The target was a bacterial CopG family transcriptional regulator, or possibly one domain of it.

Target sequence: MATTTKRTRFSRRLPDHVTDELVNVLSESKVFGFNDLFERVFENLKVRNAVSGGEEMLRLRAYEKLQNLVTRGLVEKLGKEYKGTARVKEASSEYAAAQEEAAS

Starting nanobody, numbered sequentially along the chain: QVQLVESGGGLVQAGGTLKLSCAASGSISDFAILAWYRQAPGKQRELVASIYDDGGTNYADSVKGRFTISKDNAENTLYLRMNSLKPEDTAVYYCKAILFSSDNTKDYWGQGTQVTVSS

Structure prediction before any mutation:
């Protein structure tokens, strides 16, 4: 039986809170430098008790995920700043709905 | 596959300046993140400064305003300029490079260079 070769495709079973919060913050139709963006993501994850491994490790993962979103066309890079596209706003709405359902 | 070699460490008096270098065997423009870490005796290794491939930088609070991270893509070298050194900065300093590939992250570390700040 052929197995999937893509480890990151486990997000349905192991939620990627970092990517989800990036999408949520970037849906605000604002332009962010990475440090400001990360501070928003970090604070949101702290409120949800979703931080493990410390701030430095989370910052590295957030930067990696952000570059992934740029490659996928969900986020536009403007020099040293980043802006969510319409596609990220659609993803953010799905994220918010999933959060409401999990809370009920 | 990538080698990182630190240099520029040594003994310096408090208030002094040092400039650390980290030479890479491959192209540093391929790395998403380059960083300096340090480890003092009996302490955990801690981030000192990082520089991202978008040009952004991040510093530990304890070194802000005193240390400057920079890189030279043509020379394949990462730098840390350390001013106003304090005895608390005494540590082994390590260069780190991070490559994002496919759905993996690969970390590369140097062997370290000792910095000793005497009072």
């Amino acid at each position: 039986m052929a197995t999937t070769t893509k480890r990151t495709r486990f997000s349905r079973r192991l939620p990627d809170h970092v990517t989800d919060e990036l999408v949520n913050v970037l849906s605000e139709s604002k332009v962010f430098g990475f440090n400001d963006l990360f501070e928003r993501v970090f604070e949101n994850l702290k409120v949800r008790n979703a931080v493990s491994g410390g701030e430095e490790m989370l910052r590295l993962r957030a930067y990696e995920k952000l570059q992934n979103l740029v490659t996928r066309g969900l986020v536009e890079k403007l020099g040293k700043e980043y802006k969510g596209t319409a596609r990220v706003k659609e993803a953010s709405s799905e994220y918010a709905a999933a959060q409401e359902e999990a809370a009920s | 596959q990538v080698q990182l070699v630190e240099s520029g460490g040594g003994l310096v008096q408090a208030g002094g300046t040092l400039k650390l270098s980290c030479a890479a065997s491959g192209s540093i423009s391929d790395f998403a993140i380059l960083a300096w870490y340090r480890q003092a005796p009996g302490k955990q290794r801690e981030l000192v400064a990082s520089i991202y491939d978008d040009g952004g930088t991040n510093y530990a609070d304890s070194v802000k305003g005193r240390f400057t991270i920079s890189k030279d893509n043509a020379e394949n070298t990462l730098y840390l300029r350390m001013n106003s050194l304090k005895p608390e900065d005494t540590a082994v300093y390590y260069c780190k490079a991070i490559l994002f590939s496919s759905d993996n992250t690969k970390d590369y570390w140097g062997q370290g260079t000792q910095v000793t700040v005497s009072s």

All structures and effects described here came from a structure prediction model rather than from measurement, and real binding may differ.

The first mutant, Asp103Ser/Thr105Glu, altered the binder's CDR3, where Asp103 had no steady contact and Thr105 hydrogen-bonded to the target's Glu64. The predicted change in binding was a decrease. The model could not place the mutant reliably, perhaps because a carboxylate now faced Glu64, although neither edit was tested alone.

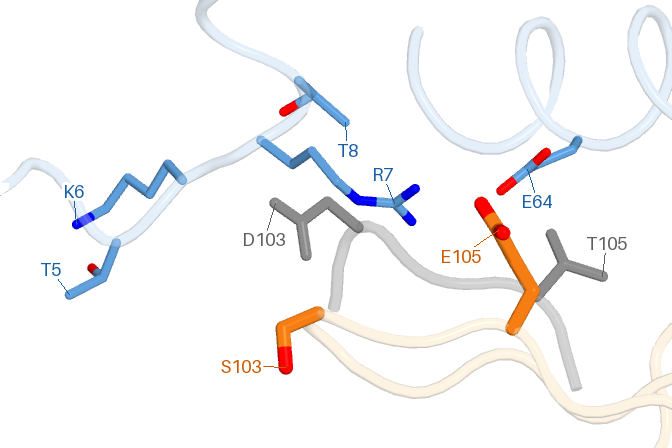
Asp103Ser/Thr105Glu laid onto the earlier pose near target Glu64 and Thr5 to Thr8, with old side chains gray, new ones orange and target residues blue. Throughout, dashed lines are the polar contacts of just the one model drawn; the discussion ignores those that don't recur across predictions.

Asp54Ala removed a CDR2 carboxylate. Asp54 had rested against the target's Tyr63, bonded to it through the backbone, and hydrogen-bonded to target Tyr82. With alanine installed, the binder was predicted to be inferior to the starting design. Its position became uncertain, plausibly because a methyl group could not replace the polar side chain.

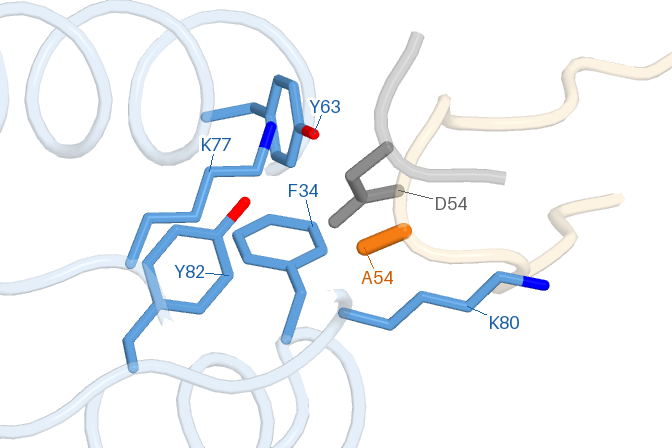
Asp54Ala beside target Phe34, Tyr63, Lys77, Lys80 and Tyr82.

Asp54Thr/Phe100Met changed the same aspartate along with a CDR3 ring that lay against the target's Tyr63 and Glu64. Modelled engagement faded sharply, and no dependable arrangement emerged. Losing the carboxylate, the flat aromatic surface or both could have been responsible.

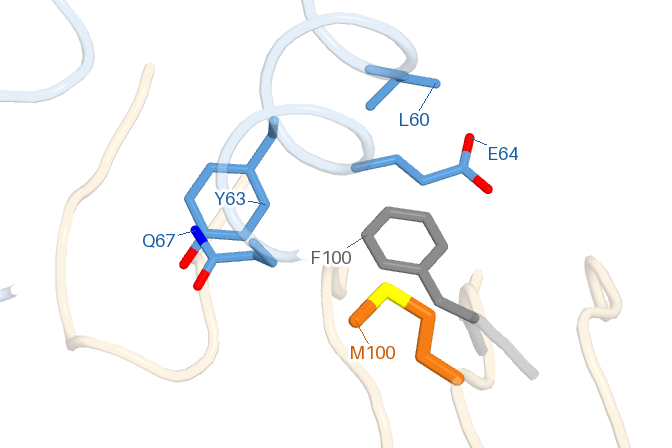
Phe100Met laid onto the earlier pose near target Leu60, Tyr63, Glu64 and Gln67.

Ala32Gly/Ile33Val/Gly55Asp trimmed two CDR1 side chains and added a charge to CDR2. Ala32 had grazed the target's Tyr63, Ile33 had pressed on its Leu60 and Tyr63, and Gly55 had brushed its Lys80. The computed effect was a large increase in binding, and this mutant became the working design.

The edited residues kept their partners, but the nanobody shifted. Its Tyr52 gained packing against target Arg59 and a hydrogen bond to the backbone of target Leu60, while its framework Leu47 reached target Met57. Binder Tyr37 let go of target Glu56, and binder Asp54 no longer rested on target Tyr63. Smaller CDR1 side chains may have allowed better seating, and Asp55 may have suited the nearby lysine, but the contributions could not be separated.

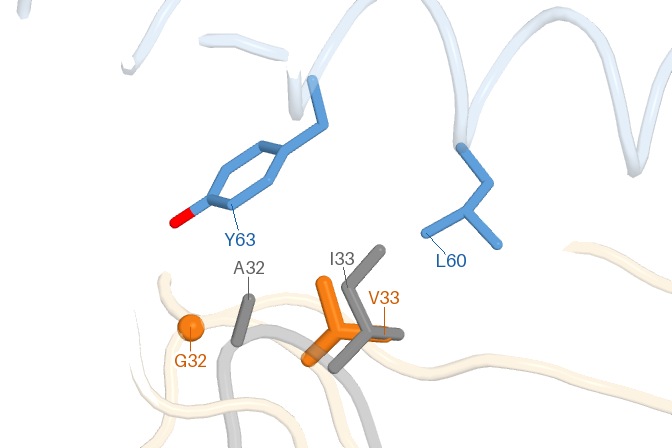
Ala32Gly/Ile33Val beside target Leu60 and Tyr63.

Gly56Ala/Ser102Pro/Asp107Gly involved peripheral positions: Gly56 in CDR2 and Asp107 in CDR3 had no lasting contacts, and Ser102 only skimmed the target's Thr71. The resulting binder was predicted to be far inferior to the working design. Pro102 now leaned on target Thr71 and Ala56 grazed target Asn35, which did not explain the loss. Altered loop flexibility was one possibility.

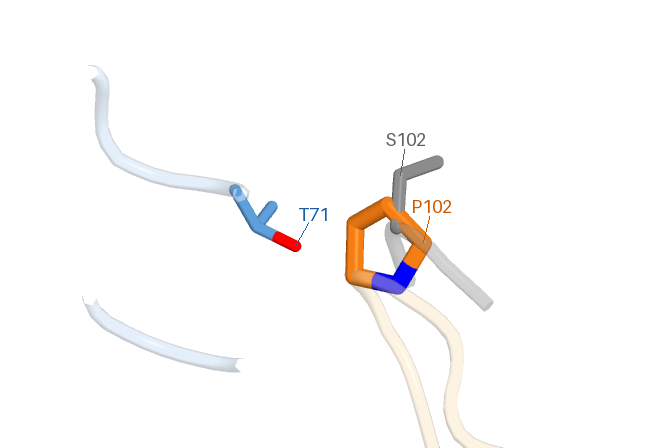
Ser102Pro beside target Thr71, with the old binder laid onto the new pose.

Tyr52Glu/Asp54Glu/Ser102Thr replaced the CDR2 tyrosine that lay among the target's Phe34, Arg59, Leu60 and Tyr63. Asp54 by then only brushed target Phe34, Asn35 and Lys80, and Ser102 remained marginal. Predicted engagement dropped steeply, leaving no trustworthy placement. Putting a charge where a ring had covered largely nonpolar surface was a likely contributor.

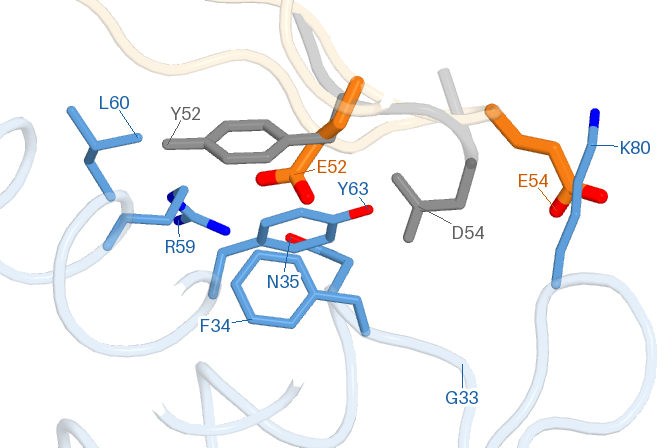
Tyr52Glu/Asp54Glu laid onto the earlier pose near target Phe34, Asn35, Arg59, Leu60, Tyr63 and Lys80.

Asp54Asn exchanged that lightly touching carboxylate for an amide of nearly the same shape. The calculated change in binding was a large decrease, and the model settled on no clear complex. The sparse contacts did not account for this. Together with the alanine mutant, it suggested a role for the negative charge, perhaps in attracting target Lys80 or shaping CDR2.

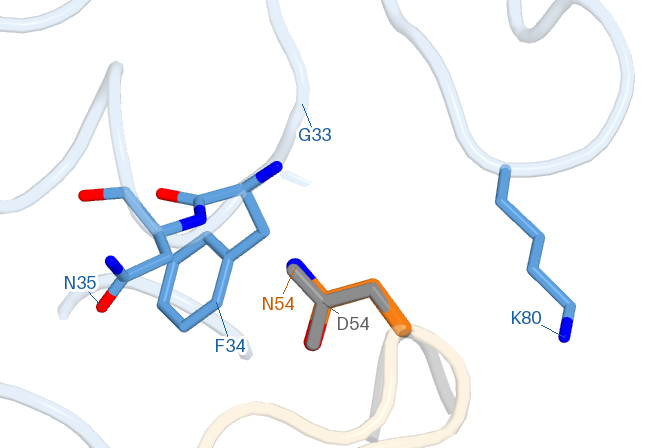
Asp54Asn laid onto the earlier pose near target Gly33, Phe34, Asn35 and Lys80.

Thr105Gln lengthened a CDR3 side chain that had no steady partner in the shifted pose. With glutamine installed, the binder was predicted to be superior, and the edit joined the working design. Gln105 hydrogen-bonded to the target's Glu64 and lay against it. Its extra reach probably bridged a gap that threonine no longer spanned.

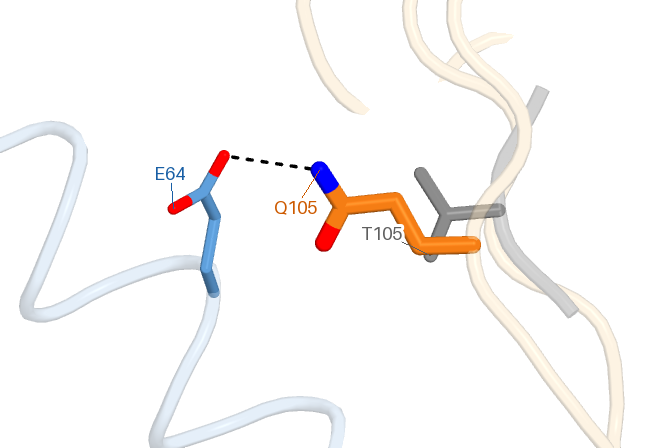
Thr105Gln beside target Glu64.

Gln105Lys put a positive charge in place of that amide partner of target Glu64. The mutant's modelled engagement weakened, so glutamine stayed. Lys105 did form a salt bridge with Glu64 and kept the packing, but binder Leu47 lost touch with target Leu60. An exposed ion pair, which competes with water, may have been too little compensation.

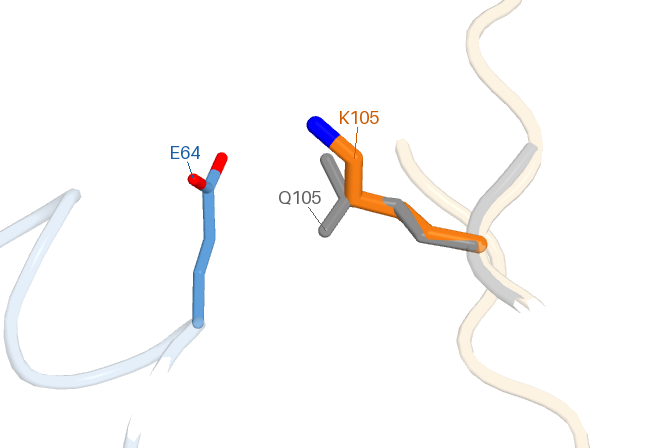
Gln105Lys beside target Glu64.

Asp53Ser/Asn58Tyr altered two engaged CDR2 residues. Asp53 had a hydrogen bond to the target's Tyr63, a salt bridge to its Lys77 and a backbone hydrogen bond to its Lys80, while Asn58 sat against its Glu56 and Arg59. The predicted result was a large decrease in binding, with no reliable docking. Serine could not supply the salt bridge, and tyrosine may have crowded position 58.

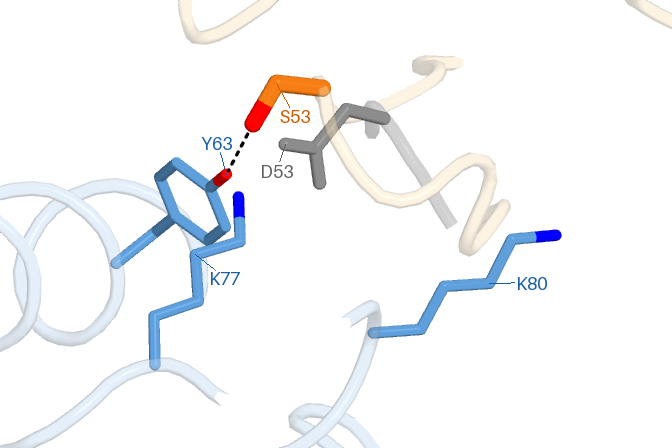
Asp53Ser beside target Tyr63, Lys77 and Lys80.

Val33Leu/Tyr52Gly/Phe100Tyr changed three binder residues that all touched target Tyr63. Val33 and Tyr52 also shared target Leu60, and Phe100 extended to target Glu64 and Gln67. This binder was expected to be greatly inferior, and its orientation was unresolved. Removing the Tyr52 ring seemed the likeliest cause, though added bulk at the other positions could also have mattered.

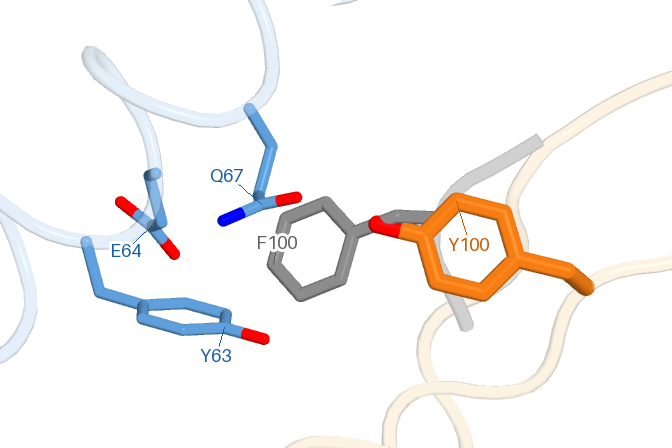
Phe100Tyr laid onto the earlier pose near target Tyr63, Glu64 and Gln67.

Gly32Lys/Asp53Asn/Asp54Glu enlarged a residue that grazed target Tyr63, neutralized the partner of target Lys77 and lengthened the neighboring aspartate. Computed engagement fell heavily. Asn53 made only glancing contact with target Tyr63 and Lys77, and binder Asp55 took over the hydrogen bond and salt bridge. Lys32 and Glu54 stayed marginal, while binder Leu47 left target Leu60 and binder Asn58 and Ala60 left target Glu56. The site apparently still drew a carboxylate, but borrowing a different one may have strained the fit elsewhere.

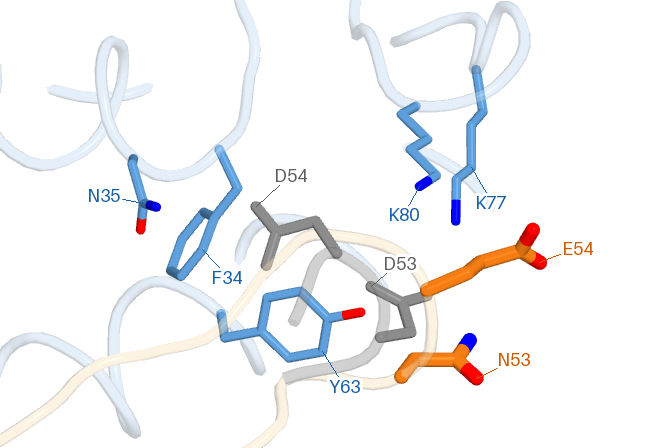
Asp53Asn/Asp54Glu beside target Phe34, Asn35, Tyr63, Lys77 and Lys80.

Asp53Ile, made alone, put a hydrocarbon in place of the carboxylate that linked target Tyr63 and Lys77. The modelled change in binding was a large decrease, and no convincing complex formed. Isoleucine could neither accept a hydrogen bond nor pair with lysine, which supported the idea that this position needed an acid.

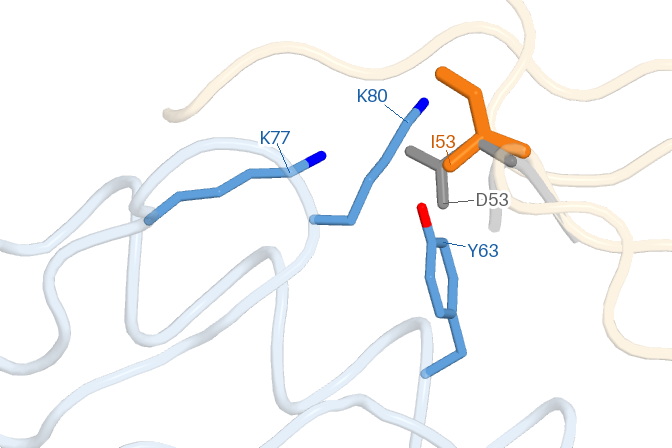
Asp53Ile laid onto the earlier pose near target Tyr63, Lys77 and Lys80.

Gly56Ser/Asn58Ala added a small side chain where CDR2 had no steady contact and shortened the one lying against the target's Glu56 and Arg59. With both installed, the binder was predicted to be superior, and it became the working design. Ser56 settled against target Asn35, and Ala58 kept only target Glu56. Binder Asp53 gained packing on target Tyr63, and binder Asp54 hydrogen-bonded to the backbone of target Asn35. The pair probably let CDR2 sit more snugly.

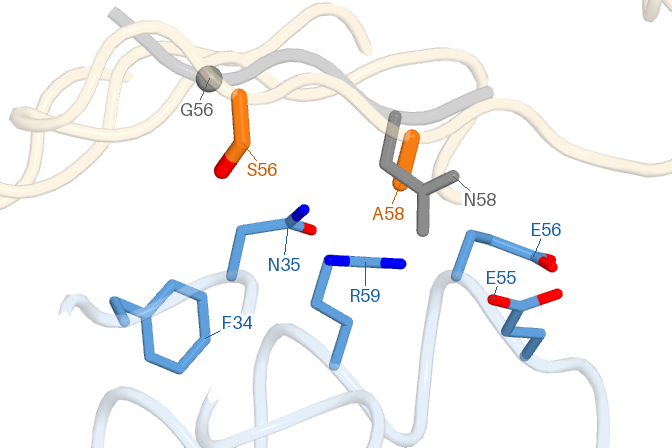
Gly56Ser/Asn58Ala beside target Phe34, Asn35, Glu55, Glu56 and Arg59.

Ser29Gly/Ser56Arg/Ser102Phe replaced three serines: one without a stable partner in CDR1, one against target Asn35 and one just reaching target Thr71. Predicted engagement faded markedly, and the placement was doubtful. Arginine may have been too large or repelled by target Arg59, though the other edits could have shared the blame.

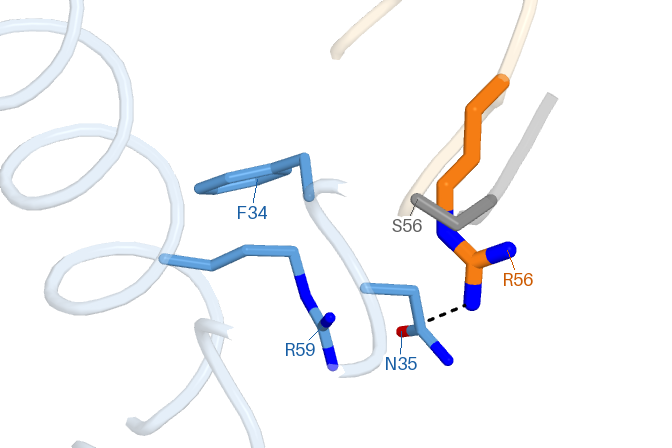
Ser56Arg beside target Phe34, Asn35 and Arg59.

Asp53Ser/Asp54Tyr/Phe100Asp removed the salt bridge to target Lys77, the aspartate touching target Phe34 and Asn35, and the ring spanning target Tyr63, Glu64 and Gln67. The expected effect on binding was a large decrease, and the model found no credible fit. Besides losing those interactions, the mutant probably brought a negative charge close to target Glu64.

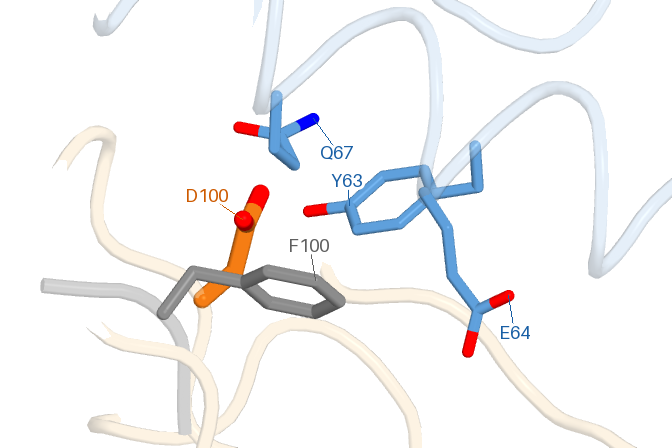
Phe100Asp laid onto the earlier pose near target Tyr63, Glu64 and Gln67.

The best design overall carried Ala32Gly/Ile33Val/Gly55Asp/Gly56Ser/Asn58Ala/Thr105Gln. It had a confidently modelled interface and was predicted to bind far better than the starting nanobody.

Final sequence: QVQLVESGGGLVQAGGTLKLSCAASGSISDFGVLAWYRQAPGKQRELVASIYDDDSTAYADSVKGRFTISKDNAENTLYLRMNSLKPEDTAVYYCKAILFSSDNQKDYWGQGTQVTVSS

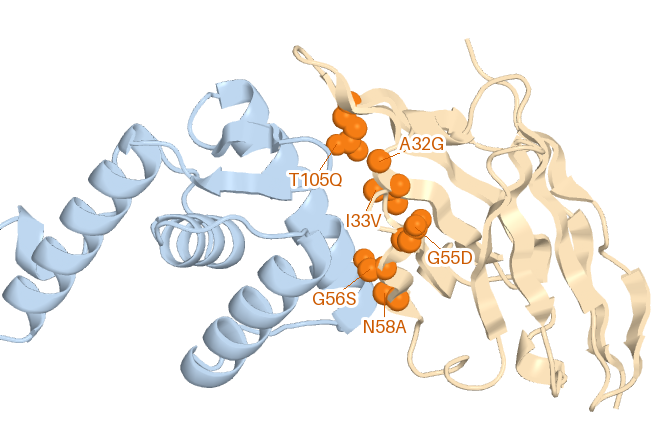
The final complex, with the target pale blue, the binder pale orange and side chains that differ from the start as orange spheres.

The predictions favored a binder that covered the target's helical Leu60 and Tyr63 with a compact Val33 and the rings of Tyr52 and Phe100, although none of these positions was varied alone. The nanobody's framework extended the interface: Leu47 met target Glu56, Met57 and Leu60, Ala60 met target Glu56, and Lys64 paired with target Glu55.

Around that core, the model preferred specific polar partners. Single edits supported aspartate at binder position 53, facing target Tyr63 and Lys77, and at position 54, beside target Phe34 and Asn35. At position 105, glutamine suited target Glu64 better than threonine or lysine did. Small residues at 32, 56 and 58 and an acid at 55 were favored as parts of combinations. The predictions argued against replacing Asp53 or Asp54 and, less directly, against removing the aromatic rings, crowding positions 56 and 58, or pointing an acid toward target Glu64.